# Design review: a minibinder on the acidic sheet of a PepSY protein

The binder covered a broad, glutamate-rich stretch of β-sheet and neighbouring loops on a PepSY domain-containing protein from Latilactobacillus. The 65-residue starting design laid two helices across this surface and paired a short strand with the sheet's edge. The structures were computed, and every binding outcome was inferred from them without any measurement.

Target sequence: MKKSPLLIGLLTIALLAGCSNQQAKQTASTKKATTVKQQTPTKLQPKVSLEKARELFKQQYPNADISELQLKKQLNKTVYHLTGLSDTEELEMQIDSQTGDISHLTKETLDTDEQHGVARQKERFDFKSLMTLEAAQKKAQHYFDGDVLEATLEKDDGVVYWEIEGHQKHQKMQVKIDATTGEVVDTELDD

Starting binder: MARSRYVVLYDEDEDDEVLRDLLDRFERYYRQAVESGSPESWARLARTHRRLVRLLAIIARRRRR

Computed backbone of the complex, before any changes:
């Protein structure tokens, strides 16, 4: 949060005749022309917490585990895109992160080699050990100067990653963070 | 006995938005699969491809009527 303090400076420039050696001490009010129109780049700020989104997913699909969670800006909305796996199906839902409205429910039967929980077990992850969305965005914003556009949580090769995308001038910066250790493992500037 | 079933629970007015979202995900998974090469990254890409094919078939049927 940026705050522009108003400083009250007292400036008295009255020199009386007969004491020419006195100079009015100019207390420089740091009332600099603060450029109040510069805005701090925004983070994704869901009203529906990630924990609540996980609860809503579990209520909708009680026999599935989340395999990917994404929060992204879409025009005038910020929307959760949740993907999960049951023993037999891949399942999706979207949640408006401000209203909690649920939409875009889909399910699809897994291929035979993915069934019996094979894909479910391989792709699920433990949320308890992971850095928060807030921490991931804060870390990533060291690498770009614009707004955060999306944040994705997913597992690959046994490691859970946050991938944060944000504006970098007229391009997009992708920052990949090991979600358990907080280490930035890759950055990529994309057109 | 029907096993491969794709269920879509949204209005057809949203077909373009849903298709765009799925195409964006397909592109992301493709980049991940090329970069990582892990079996799970290719599996995610393959599942997304199947969803795209089935969504296009659903859209095509809807637009014939």

Each mutant was compared with the template, the best design up to that point. All edits were in the binder.

## The helices over the sheet

The first mutant, with tyrosine in place of Asp21 and aspartate in place of Arg25, was less likely to bind, by the model. The tyrosine kept contact with the target's His81 and added a hydrogen bond to its Gln94, but position 25 lost its salt bridge to target Glu92. Reversing that charge over an acidic surface may have been costly, though the edits were not separated.

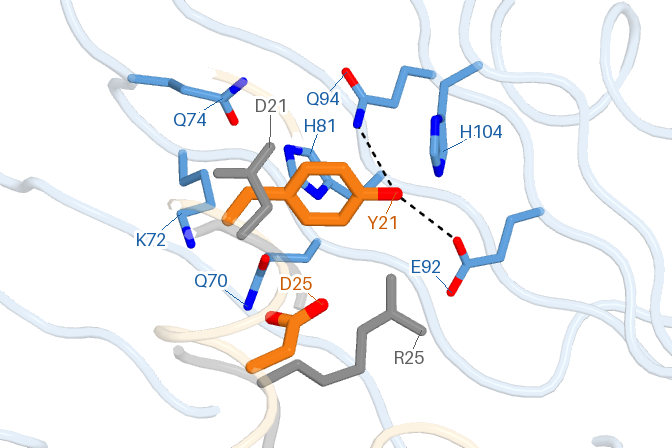
Tyrosine at 21 and aspartate at 25 near target His81, Glu92 and Gln94, with old side chains gray, new ones orange and target residues blue. Only one of the repeated predictions is pictured each time, with dashes for its possible hydrogen bonds; the text follows the consensus of the predictions, so the two can differ.

Glycine in place of Arg5, together with histidine in place of Arg51, made no clear predicted difference. Position 5 still bonded to the target's Thr109 through its backbone, which needs no side chain. Histidine replaced arginine's salt bridges to target Glu90, Glu92 and Glu108 with a hydrogen bond to Glu92 and packing against Thr106.

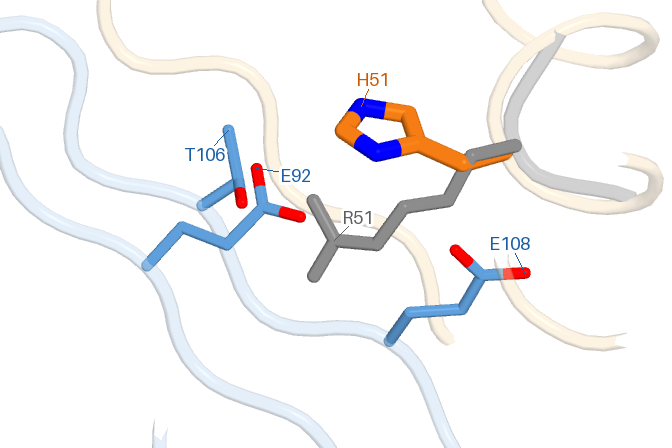
Histidine at 51 near target Glu92, Thr106 and Glu108, with the old binder laid onto the new pose.

Lysine in place of Arg50 had a large negative predicted effect. The arginine had formed salt bridges with the target's Asp111 and Glu114, whereas the mutant could not be placed on the target with confidence. Since the charge was unchanged, arginine's reach and broad hydrogen-bonding head may have been what mattered.

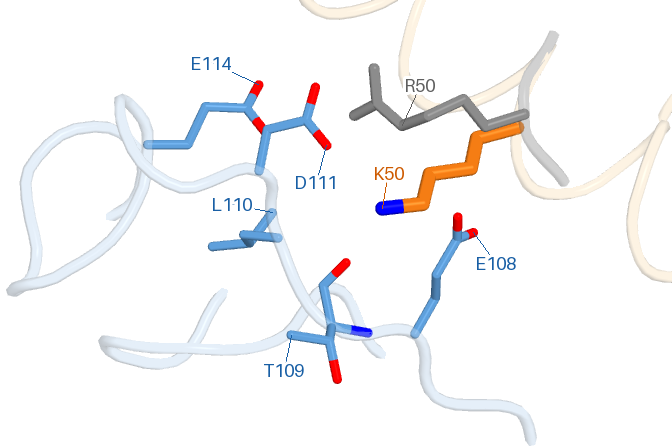
Lysine at 50 near target Asp111 and Glu114, with the mutant laid onto the earlier design's pose.

With arginine in place of Glu35, the binder was more likely to bind, by the model, and this mutant became the template. The glutamate had sat close to the like-charged Glu188 of the target. In a shifted pose, arginine formed salt bridges with that residue and with target Asp186, probably turning repulsion into attraction.

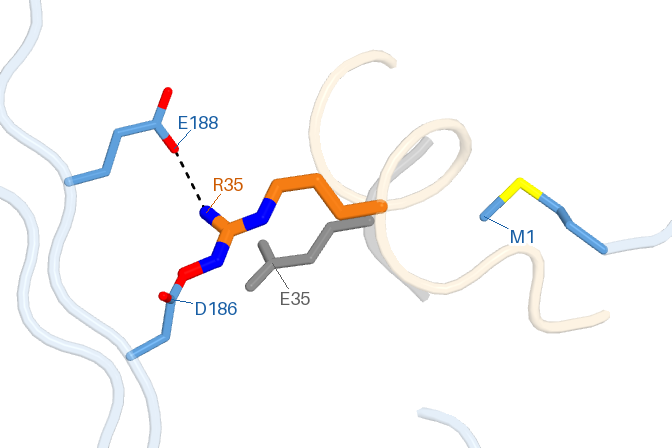
Arginine at 35 beside target Asp186 and Glu188, with the old binder laid onto the new pose.

## The edge strand and the rim

Valine in place of Tyr10 left the prediction about level. In this template the tyrosine had no consistent contact with the target, and neither did the valine. The pose moved and binder Leu9 stopped packing against target Leu105, at no evident cost.

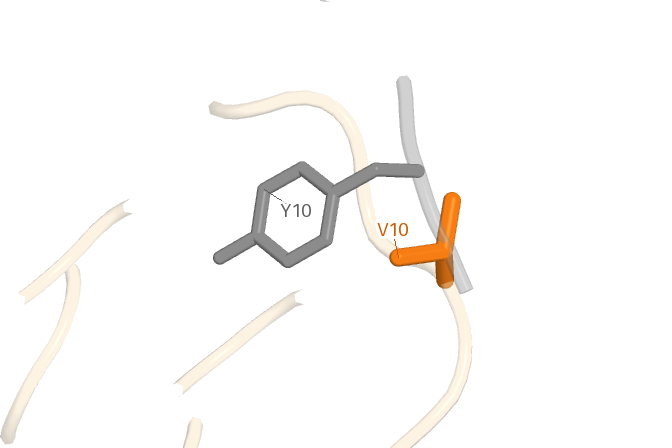
Valine at 10, with no target residue close enough to draw.

For lysine in place of Arg31 with alanine in place of Val34, the predicted effect was neutral. As the pose shifted, lysine kept the salt bridge to the target's Asp190 and traded a hydrogen bond to its Gln174 for a salt bridge to its Glu188. Either basic residue seemed to suit this acidic rim, while position 34 made no lasting contact.

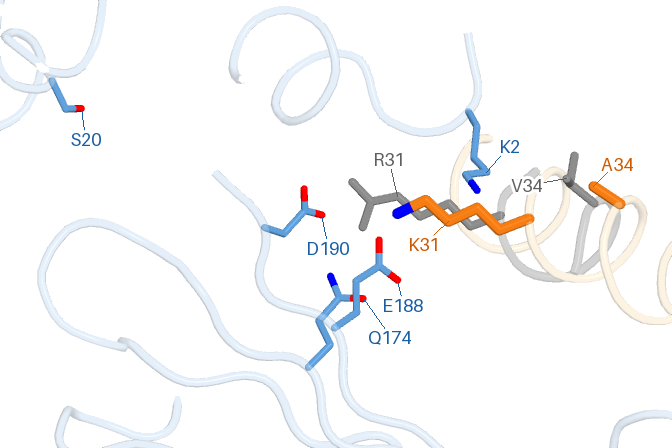
Lysine at 31 and alanine at 34, with target Gln174, Glu188 and Asp190.

A mutant carrying tyrosine in place of Arg5 and arginine in place of Leu9 was about as likely to bind as the template, by the model. Arg5 had only grazed the target, Leu9 had rested against target Leu105, and neither replacement held a contact. Binder Val7 also lost its backbone hydrogen bond to target Lys107 in the altered pose, suggesting that this edge could loosen with little penalty.

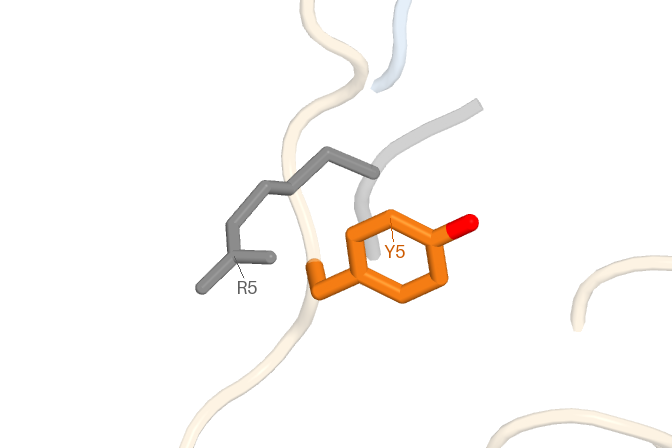
Tyrosine at 5, with the old binder laid onto the new pose and no target residue near enough to show.

Threonine in place of Val7 did not appreciably move the prediction. Although threonine is β-branched like valine and suits strands, the pose changed and the backbone bond to the target's Lys107 disappeared. That bond again appeared dispensable.

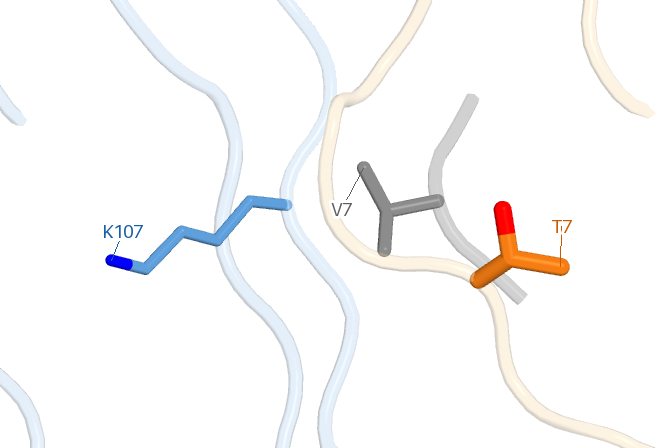
Threonine at 7 beside target Lys107.

## The central carboxylates and their neighbours

The predicted effect of lysine in place of Arg51 was positive, and the edit was carried forward. Lysine kept the salt bridges to the target's Glu90, Glu92 and Glu108, while its packing moved from Glu90 and Glu92 to Glu92 and Glu108. Binder Val8 and Tyr10 also settled against target Thr106, and binder Glu14 against target His104. The slimmer side chain may have let this region seat more closely.

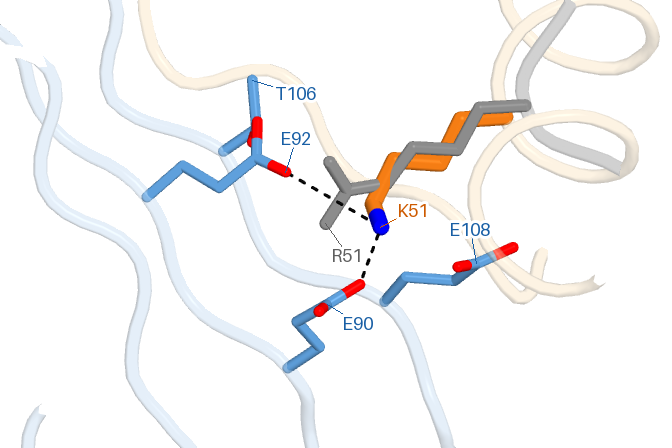
Lysine at 51 among target Glu90, Glu92, Thr106 and Glu108.

Glutamate in place of Arg44 made the binder far less likely to bind, by the model. Arginine had formed salt bridges with the target's Glu123 and Asp156 and a hydrogen bond to the backbone of its Lys155. Glutamate lost these and lay near target Glu68 and Glu154, where repulsion probably compounded the loss. More distant contacts with target His81 and His104 also dropped away.

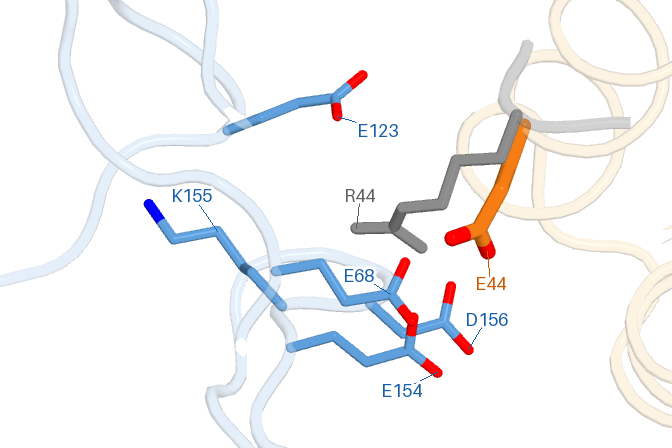
Glutamate at 44 with target Glu68, Glu123, Glu154, Lys155 and Asp156.

Lysine in place of Arg25 had no clear predicted effect. It preserved the salt bridge to the target's Glu92 and added a hydrogen bond to its Thr83, although binder Asp21 lost a salt bridge to target Lys72. Either positive side chain appeared adequate here.

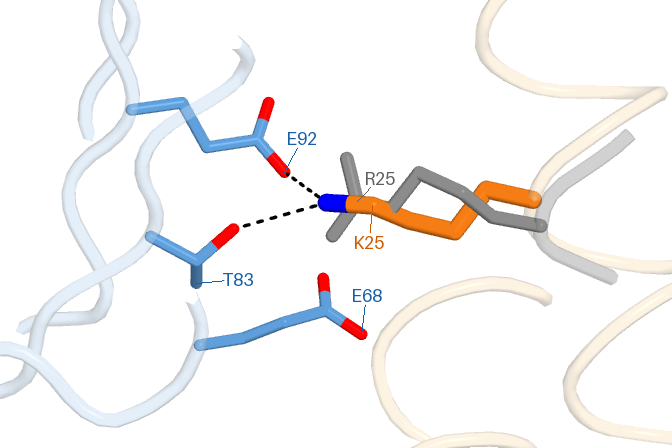
Lysine at 25 near target Glu68, Thr83 and Glu92.

Proline in place of Asp11 and asparagine in place of Asp21 together gave a positive predicted effect, and both entered the template. Loop position 11 had no stable target contact before or after. Asparagine stayed packed against the target's His81, without aspartate's hydrogen bond to it, and met target Lys72 through a hydrogen bond instead of a salt bridge. Binder Glu17 gained a bond to target Gln74, while some packing around the edge strand was lost. Shedding negative charge or stiffening the loop could have helped, but neither edit was tested alone.

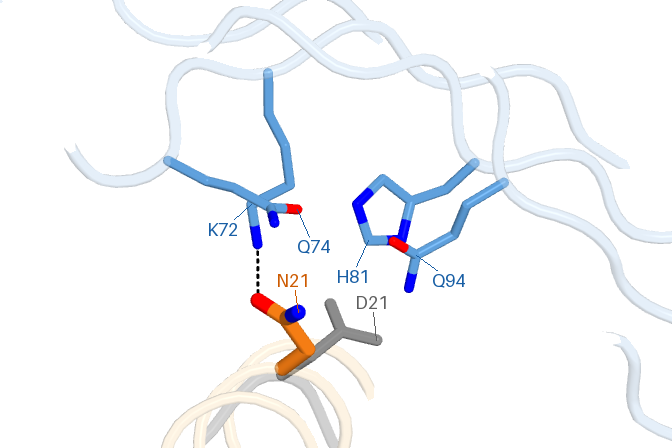
Asparagine at 21 near target Lys72, Gln74 and His81, with the old binder laid onto the new pose.

## The strand and helix faces

With threonine in place of both Val7 and Leu56, the predicted effect was negligible. This time Thr7 retained the backbone bond to the target's Lys107 and gave up only valine's packing against it. Position 56 had no regular contact with the target in either form.

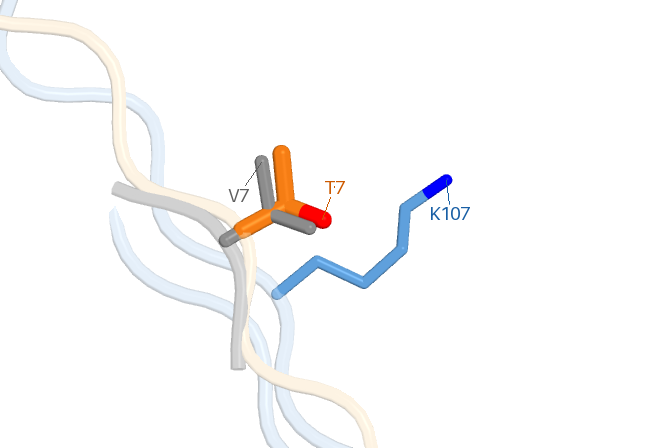
Threonine at 7 next to target Lys107.

Phenylalanine in place of Tyr6, combined with tyrosine in place of Arg50, had a strongly negative predicted effect. The pose shifted, position 6 no longer lay against the target's Thr106 and Glu108, and binder Arg5 lost its backbone bond to target Thr109. Tyr50 only brushed target Glu108, where arginine had formed salt bridges with it and target Asp111. The earlier lysine result made position 50 a plausible cause, although the edit at 6 could have contributed.

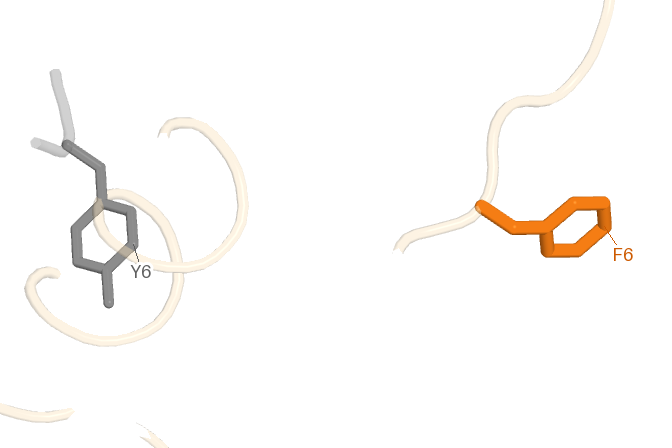
Phenylalanine at 6, with the old binder laid onto the new pose and no target residue within drawing range.

Histidine in place of Leu22 left the binder less likely to bind, by the model. Neither residue had a sustained target contact, yet binder Lys51 lost its salt bridge to target Glu108. The local contacts did not explain this; a polar ring may have disturbed the packing between the binder's helices.

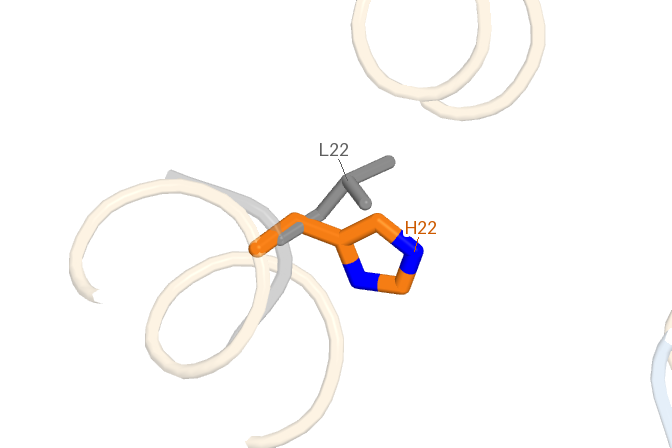
Histidine at 22, with no target residue nearby to show.

For valine in place of Leu23, the prediction was essentially unchanged. Leucine had only skimmed Ile13 and Leu16 in the target's N-terminal helix, and the shorter valine made no consistent contact. That hydrophobic touch apparently contributed little.

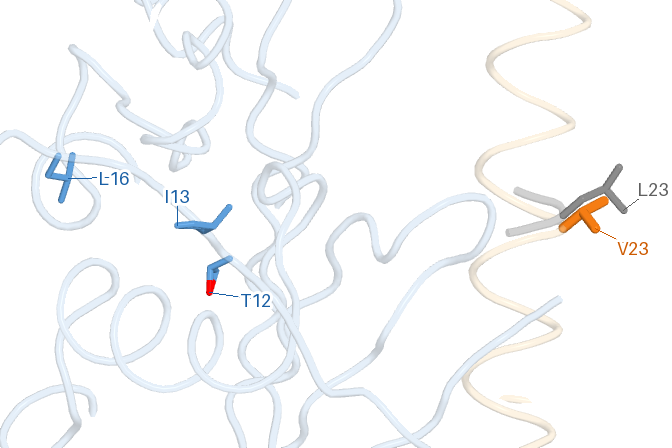
Valine at 23 near target Thr12, Ile13 and Leu16.

The predicted effect was negative for tyrosine in place of both Asp24 and Arg44. Position 24 exchanged a salt bridge to the target's Lys72 for hydrogen bonds to its Glu150 and Glu165. Tyr44 kept the bond to the backbone of target Lys155 and packed against that residue and target Glu123, but the salt bridges to Glu123 and Asp156 were gone. This fitted a preference for positive charge at 44, without isolating it.

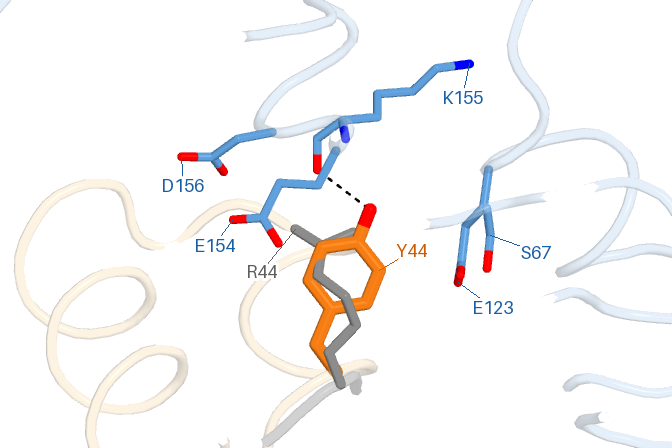
Tyrosine at 44 near target Glu123, Glu154, Lys155 and Asp156.

## The whole interface

The best design carried proline in place of Asp11, asparagine in place of Asp21, arginine in place of Glu35 and lysine in place of Arg51. By the model it was far more likely to bind than the starting design, and its interface was predicted with confidence.

Final binder: MARSRYVVLYPEDEDDEVLRNLLDRFERYYRQAVRSGSPESWARLARTHRKLVRLLAIIARRRRR

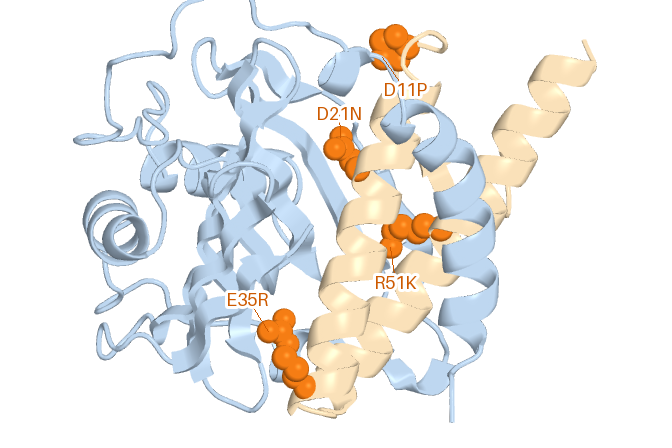
The final complex, with the target pale blue, the binder pale orange and the side chains that differ from the start as orange spheres.

The predictions favored basic side chains matched to the target's carboxylates. Binder Arg50, facing target Glu108 and Asp111, and binder Arg44, facing target Glu123 and Asp156, appeared to carry the interface. Arginine was preferred to glutamate at 35, beside target Asp186 and Glu188, and lysine to arginine at 51, among target Glu90, Glu92 and Glu108. Either basic residue served at 25 and 31. Asparagine at 21, by target Lys72 and His81, was favored jointly with proline at 11, while the side chains at 5, 7, 9 and 10 tolerated change.

The predictions argued against acidic residues at 35 and 44, and possibly 25, and against histidine in place of Leu22. They also argued against treating lysine and arginine as interchangeable: the same swap that was favored at 51 was strongly disfavored at 50.